Researcher: The target is a GGDEF domain-containing protein from Methylomonas.

Target sequence: MDIDRFKRINDSYGHIIGDNVIKFVASLMCQFAFPHHHVARYGGEELAIIMPDTTLEEAREICENIRAAMEKSHLRRKANNEVIGIVTISIGIARLQCGENVENFIIRADKALYQAKENGRNRVVC

Starting nanobody, numbered sequentially along the chain: EVQLVESGGGLVQPGGSLRLSCAASGRTSSIYIMGWFRQAPGKGRELVASINSDGSMMYYPDSVEGRFTISRDNAKRMVYLQMNSLRAEDTAVYYCAAKVNLYGPAGYDYWGQGTQVTVSS

Predicted complex (target, then binder):
Amino acid sequence: MDIDRFKRINDSYGHIIGDNVIKFVASLMCQFAFPHHHVARYGGEELAIIMPDTTLEEAREICENIRAAMEKSHLRRKANNEVIGIVTISIGIARLQCGENVENFIIRADKALYQAKENGRNRVVC
Amino acid sequence: EVQLVESGGGLVQPGGSLRLSCAASGRTSSIYIMGWFRQAPGKGRELVASINSDGSMMYYPDSVEGRFTISRDNAKRMVYLQMNSLRAEDTAVYYCAAKVNLYGPAGYDYWGQGTQVTVSS
Repeated sequence: MDIDRFKRINDSYGHIIGDNVIKFVASLMCQFAFPHHHVARYGGEELAIIMPDTTLEEAREICENIRAAMEKSHLRRKANNEVIGIVTISIGIARLQCGENVENFIIRADKALYQAKENGRNRVVC
Repeated sequence: EVQLVESGGGLVQPGGSLRLSCAASGRTSSIYIMGWFRQAPGKGRELVASINSDGSMMYYPDSVEGRFTISRDNAKRMVYLQMNSLRAEDTAVYYCAAKVNLYGPAGYDYWGQGTQVTVSS
């Protein structure tokens, strides 16, 4: 059974905003995803992974590894090397359903992401 | 193109330290992330540290947290891995890798030849 999913990054707290944070999250996605997965920037602060040929359980594990890795990452201010506080991500997962169009698929991933934020951020919701 | 050359591997006793170096050449301004990976015989490659282009963001897995430190010197186009408190299970070939294409297929784009690290009594 093949599972296609979208993920999103949520800027949950601390507002360390910039291309470098987004690029670093994308690099963690690339590190934990399988070679046949595709990492994309969906919007200004949103990222997605398309996971063809992936079970829901595999997708959950990958996303949890990415979430945990970002929580543990060492972030510093460039100018003085001071440790920046913890930056976390929220992740919504959706599995493509038979006959589902792309718009509805994305809406279900967005709903999962919204629930991750509503439930306290820094988590993966399916 | 990016070319990566590792150095600094060798034989060390448990509890010892080594510093690995990675010299980057070519179109290095396009590199977003550099990483150190290791591969023990019969195992897959495992990420042990990563660092972004200006050195402000770093990641380490639990297996090396507190023992390994990644750093970079952009003027010299060098990335370093300081490995302390080495254990027998750290024995592997260590590879430097670079990511220039953040979006699209997952995985790192350029790899060095590897340097052997052996931790033995």

Modeller: All structures and outcomes here are computed from predicted interfaces, not measured.

Researcher: The first round is Y59M/Y108F. The binder's Y59, in CDR2, rests against target L28, F32 and A69, while Y108, in CDR3, has no steady contact. Does this disrupt association?

Modeller: No, predicted association is promoted, and this becomes the template. M59 meets target F24, S73 and L75, while F108 only grazes S27. The binder's S56 switches its backbone hydrogen bond from target R76 to K78. Flexible methionine may let CDR2 settle differently, though neither change is isolated.

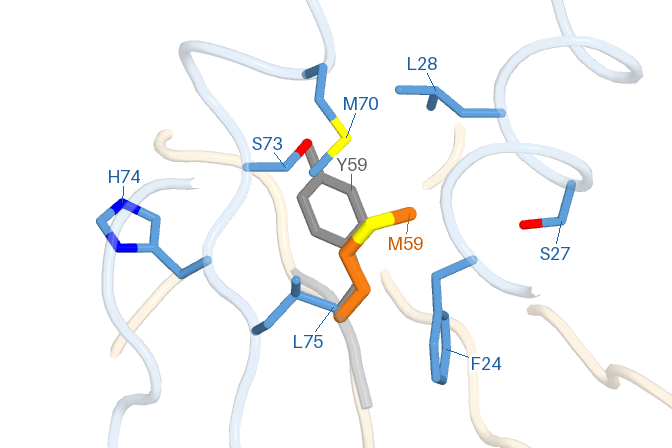
Y59M near target F24, L28, S73 and L75, with the old binder overlaid on the new pose, the old side chain gray, the new one orange and target residues blue. In every panel, a dashed line is a polar contact in that particular model; the text follows the consensus of the predictions, so the two can differ.

Researcher: Estimate whether Y103W/G104L, in CDR3, improves, impairs or maintains binding. Y103 lies along the target's V39, A40 and R41 strand, and G104 bonds backbone to backbone with V39.

Modeller: It likely impairs predicted binding, so the template stays. W103 adds target A26 and L47 and takes over the V39 bond, while L104 displaces binder P105 from target H38. The combined bulk may push the loop out of position.

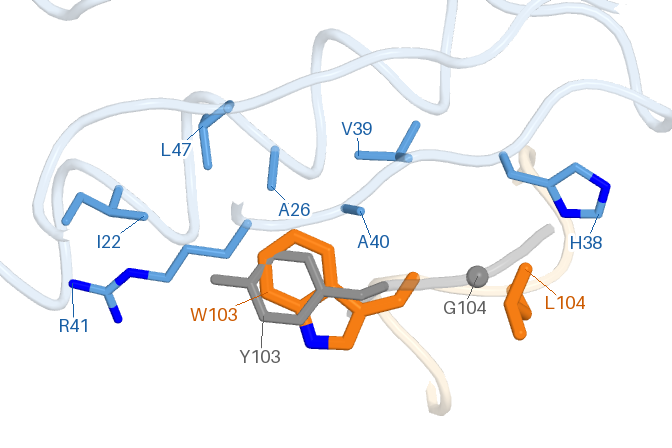
Y103W/G104L beside target A26, H38, V39 and L47.

Researcher: Does M57Y/A106Y reduce affinity? In CDR2, M57 touches target I17, N20, F24 and I84. In CDR3, A106 touches target A33 and H37, bonding to the latter's backbone.

Modeller: Yes, predicted affinity falls sharply, and both are dropped. The tyrosines keep those partners, with Y57 adding target R77 and Y106 adding M29 and V39. Binder contacts shift elsewhere, suggesting that the rings fit only by disturbing the surrounding interface.

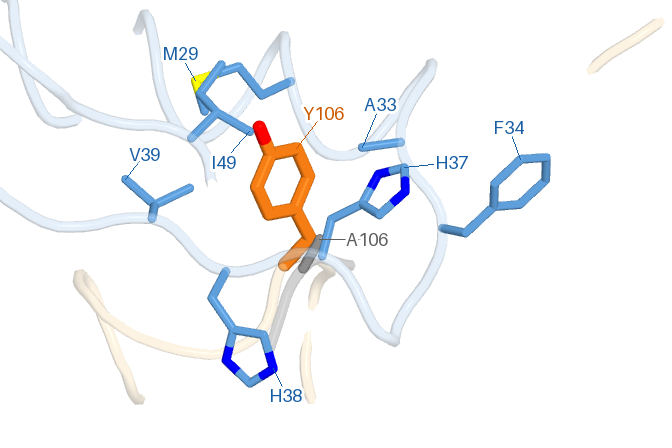
A106Y among target M29, A33, H37 and V39.

Researcher: Does N52L/P105R disrupt association? N52, in CDR2, hydrogen-bonds to target N20 and touches F24. P105, in CDR3, leans on target H38.

Modeller: No, modelled association is promoted, giving a new template. L52 covers N20, K23 and F24 on the target helix, and binder S56 now bonds to N20. R105 makes only glancing contacts. Leucine against phenylalanine and lysine's hydrocarbon stem is a plausible, unconfirmed source of the gain.

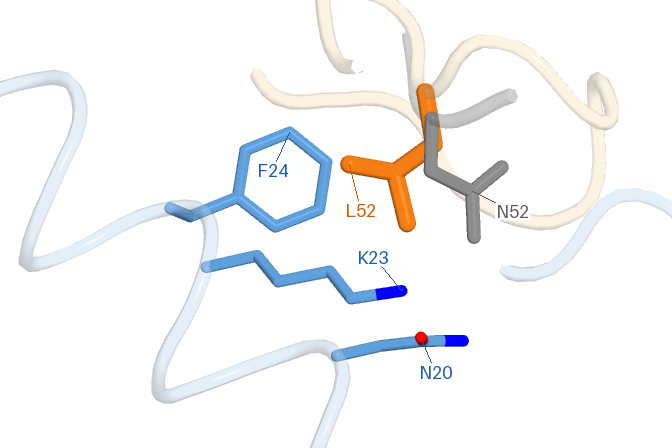
N52L against target N20, K23 and F24.

Researcher: What is your estimate for M58Y/F108S? M58, in CDR2, bonds to target R76's backbone and touches K78. F108 brushes target S27, C30 and Q31.

Modeller: Predicted binding is impaired, so neither is kept. Y58 retains its partners and adds a hydrogen bond to target N81, but S108 has no steady contact, and binder A106 loosens against target A33 and H37. Phenylalanine may have helped support CDR3.

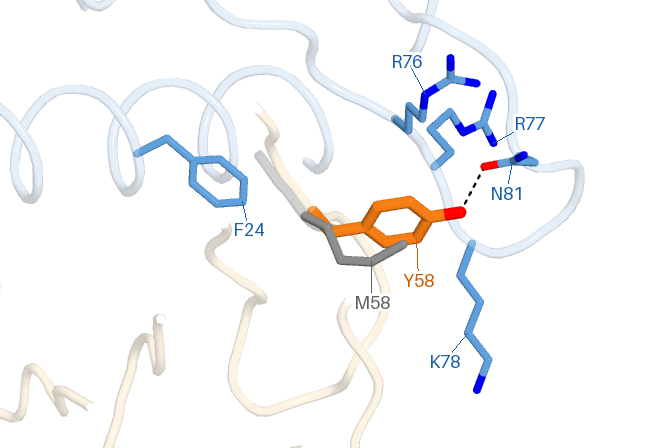
M58Y near target R76, K78 and N81.

Researcher: Does L52F/G107E reduce affinity? L52 covers target N20, K23 and F24, and G107, in CDR3, bonds backbone to backbone with target C30.

Modeller: Yes, computed affinity drops steeply, and the template stands. F52 keeps the same partners, but binder I33 loses target F24 and S27. E107 gives up the C30 bond, perhaps because the loop needs glycine's small size or backbone freedom there.

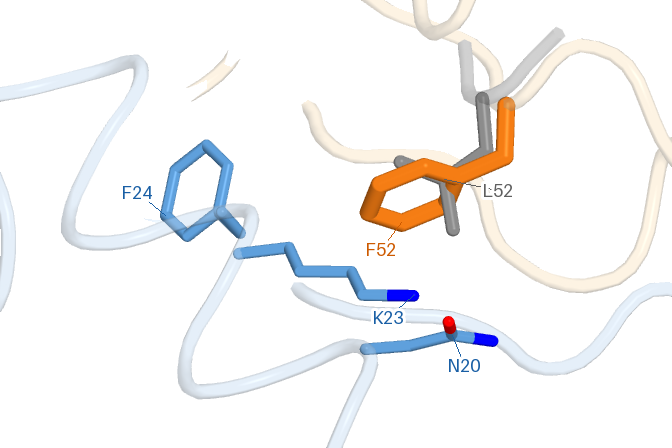
L52F beside target N20, K23 and F24.

Researcher: Does S56D/M57D disrupt association? S56 bonds to target N20 and K78's backbone, while M57 now touches target I17, N20, F24, L75 and R77.

Modeller: No, predicted association is essentially unaffected, and the template stays. D56 trades its bonds for a salt bridge to K78. D57 loses I17 and L75 but hydrogen-bonds to N20 and K78's backbone. Polar gains beside this basic stretch may offset the lost hydrophobic contact.

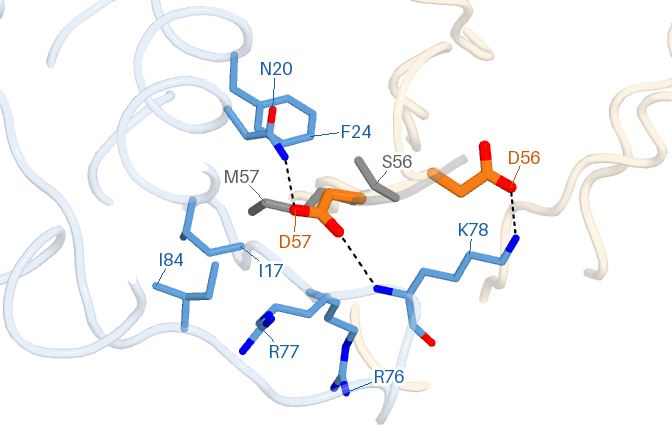
S56D/M57D near target N20, F24, R77 and K78.

Researcher: Estimate the effect of L52M/Y103L. L52 sits on target N20, K23 and F24, and Y103 reaches target V39, A40, R41 and L47.

Modeller: It likely impairs modelled binding, so both are set aside. M52 has the same partners, while L103 no longer reaches L47. Leucine may fill that site less well than tyrosine, though the contacts explain little.

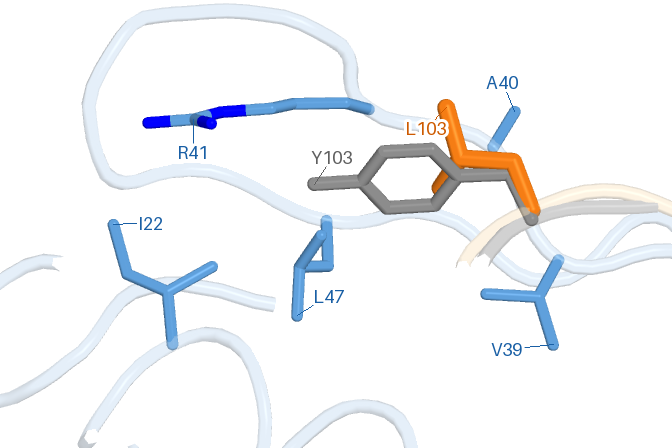
Y103L near target V39, A40, R41 and L47.

Researcher: Does M57F/A106G reduce affinity? M57 lies among target I17, N20, F24, L75 and R77, and A106 meets target A33 and H37.

Modeller: Yes, predicted affinity decreases, and neither is kept. F57 trades target L75 for I84, and binder S56 loses its N20 bond. G106 has only backbone bonds, to target F34 and H37. As with tyrosine, a ring at 57 may fit awkwardly.

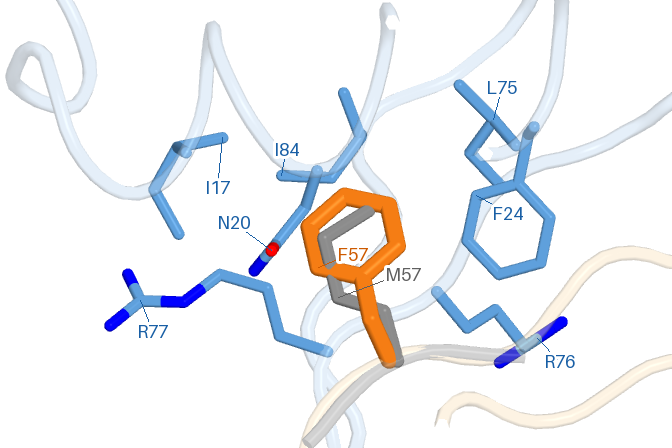
M57F among target I17, F24, L75 and I84.

Researcher: Does Y32N/G104V disrupt association? Y32, in CDR1, touches target K23, and G104 bonds to target V39's backbone.

Modeller: No, computed association holds about level, and the template stays. N32 only skims K23, while V104 preserves the V39 bond. Neither the ring at 32 nor glycine at 104 appears essential.

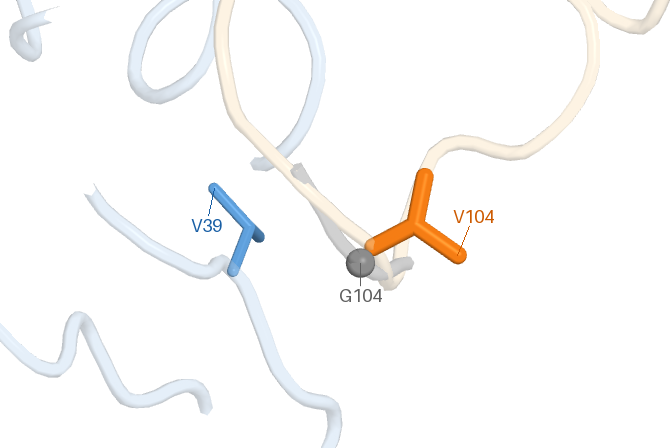
G104V beside target V39.

Researcher: Would L52I/S56Y improve, impair or maintain binding? L52 touches target N20, K23 and F24, and S56 bonds to target N20 and K78.

Modeller: It is expected to impair binding, so the template remains. I52 keeps its partners, and Y56 keeps the K78 bond while exchanging N20 for target I16. Binder Y32, I33 and M57 each lose contact in places, so the altered shapes may unsettle their neighbours.

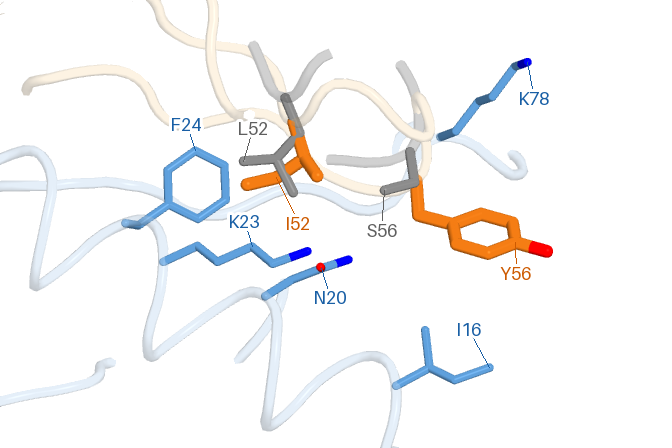
L52I/S56Y near target I16, N20, F24 and K78.

Researcher: Does G55S/F108I reduce affinity? G55, in CDR2, grazes target K78, and F108 grazes target S27, C30 and Q31.

Modeller: No, predicted affinity seems steady, and the template stays. Both replacements remain on the fringe, S55 by K78 and I108 by C30 and Q31. If 108 supports CDR3, another hydrophobic residue may serve.

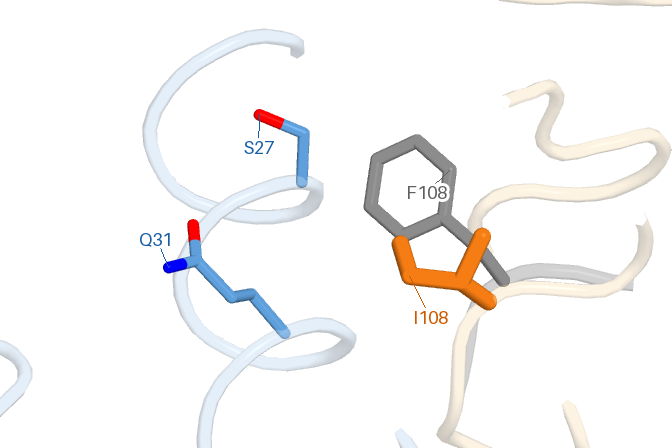
F108I near target S27 and Q31.

Researcher: Does Y32E/G55D/S56I disrupt association? Y32 touches target K23, G55 skims target K78, and S56 bonds to target N20 and K78's backbone.

Modeller: No, predicted association is promoted, and all three enter the template. D55 forms a salt bridge with K78, I56 retains the backbone bond, and binder D54 takes over bonding to N20. E32 hardly meets K23. Gaining a charge pair without sacrificing the backbone bond may explain it, though the changes come together.

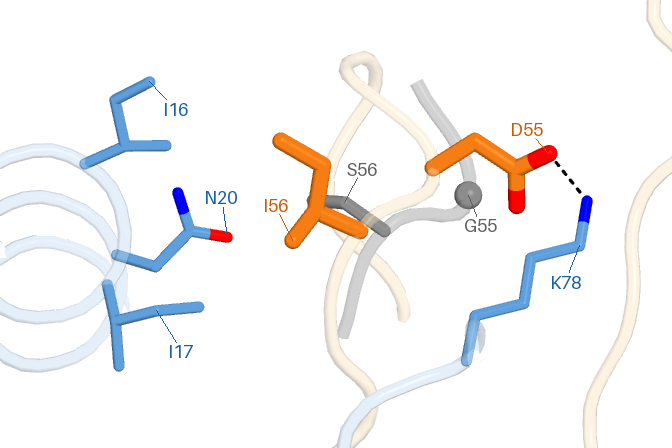
G55D/S56I near target I16, I17, N20 and K78.

Researcher: Estimate the effect of L52H/M57I/L102D. L52 and M57 share target N20 and F24, with L52 also on K23 and M57 on I17, L75 and R77. L102, in CDR3, covers target K23, A26 and S27.

Modeller: Modelled binding is greatly impaired, and none is kept. H52 loses N20, I57 trades R77 for I84, and D102 retains only K23. Replacing both leucines with polar residues probably strips hydrophobic cover from the helix.

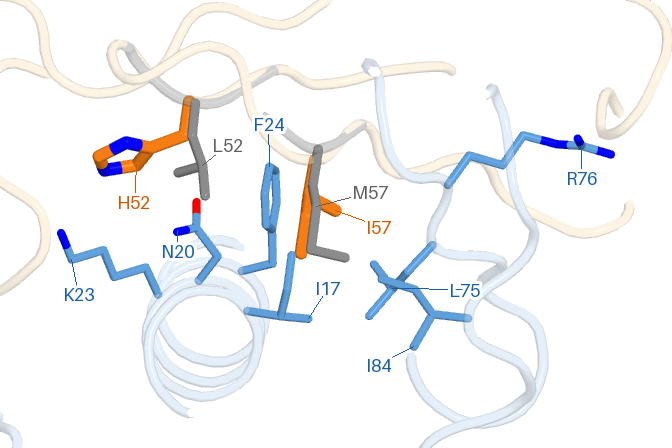
L52H/M57I near target N20, K23, F24 and I84.

Researcher: Does D54G/L102T reduce affinity? D54, in CDR2, hydrogen-bonds to target N20, and L102 spans target K23, A26 and S27.

Modeller: Yes, computed affinity decreases, so the template stands. G54 has no steady contact, and T102, like aspartate, reaches only K23. Either the lost bond or the shorter, more polar side chain could be responsible.

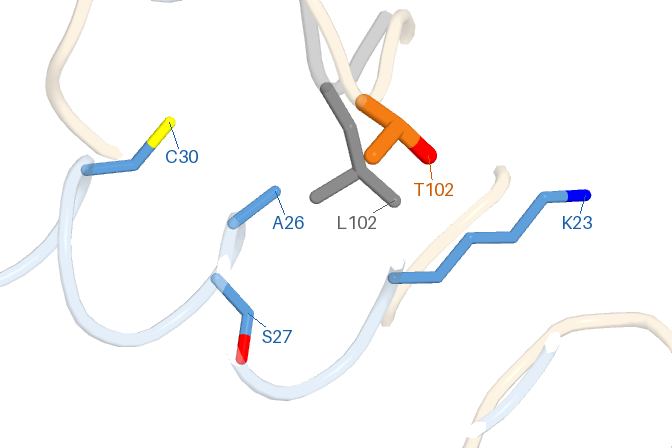
L102T beside target K23, A26 and S27.

Researcher: Does M57L/A106G disrupt association? M57 touches target I17, N20, F24, L75 and R77, and A106 touches target A33 and H37.

Modeller: No, predicted association is about the same, and the template stays. L57 loses only L75, and G106 keeps the H37 backbone bond. This points to phenylalanine as the problem in M57F/A106G, although the template has since changed.

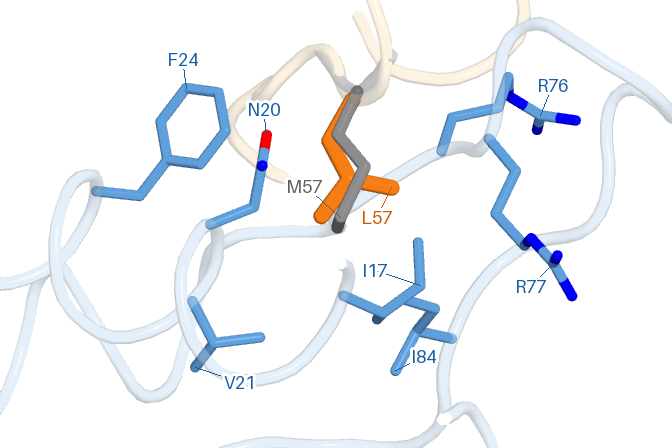
M57L among target I17, N20, F24 and R77.

Researcher: What do you estimate for Y103I/G107L? Y103 now touches target A26, A40 and R41, and G107 bonds to target C30's backbone.

Modeller: Predicted binding is severely impaired, and both are dropped. I103 exchanges A26 for target V39, and L107 loses the C30 bond. Glutamate lost it too, suggesting that a side chain at 107 is the difficulty, though losing tyrosine may contribute.

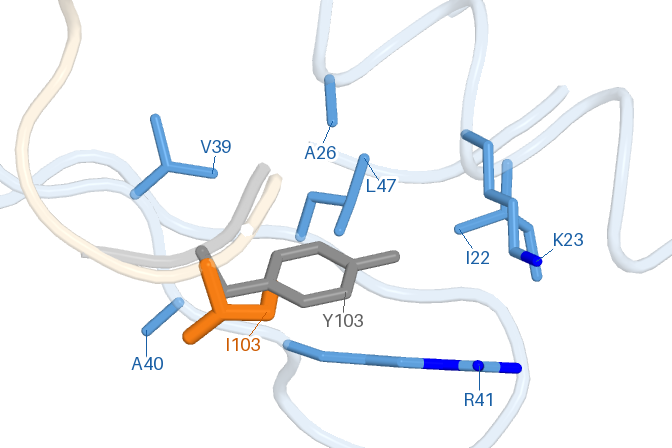
Y103I near target A26, V39, A40 and R41.

Researcher: Which design is best overall, and what does this target want?

Modeller: The best carries Y32E/N52L/G55D/S56I/Y59M/P105R/Y108F, with a confidently modelled interface and far better predicted binding than the start.

Its sequence is: EVQLVESGGGLVQPGGSLRLSCAASGRTSSIEIMGWFRQAPGKGRELVASILSDDIMMMYPDSVEGRFTISRDNAKRMVYLQMNSLRAEDTAVYYCAAKVNLYGRAGFDYWGQGTQVTVSS

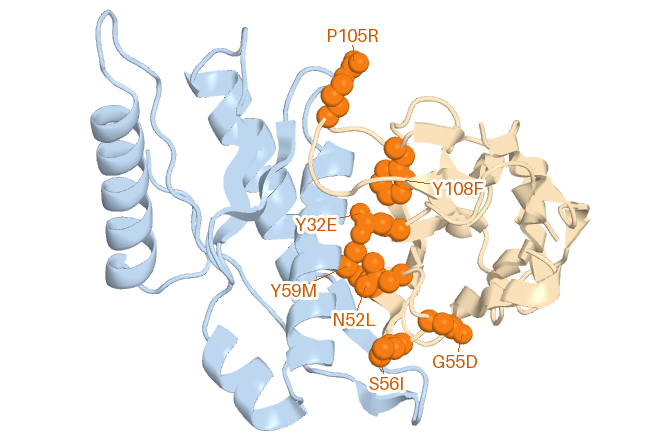
The final complex, with the target pale blue, the binder pale orange and side chains that differ from the start as orange spheres.

Modeller: The predictions favor hydrophobic cover on the target helix around K23 and F24, supplied by binder L52, M57, M59 and L102. They also favor backbone pairing from binder 56, 58, 60 and 62 along the target's K72 to K78 stretch, with acidic D54 at target N20 and D55 at K78. In CDR3, they favor tyrosine at 103, a small residue at 106 and glycine at 107, with backbone bonds to target V39, H37 and C30. Binder 32 is tolerant, and 108 accepts phenylalanine or isoleucine.

Since changes come in groups, the cautions are inferences. The predictions argue against rings at binder 57, tyrosine at 106, short polar residues at 102, and replacing L52, Y103 or G107.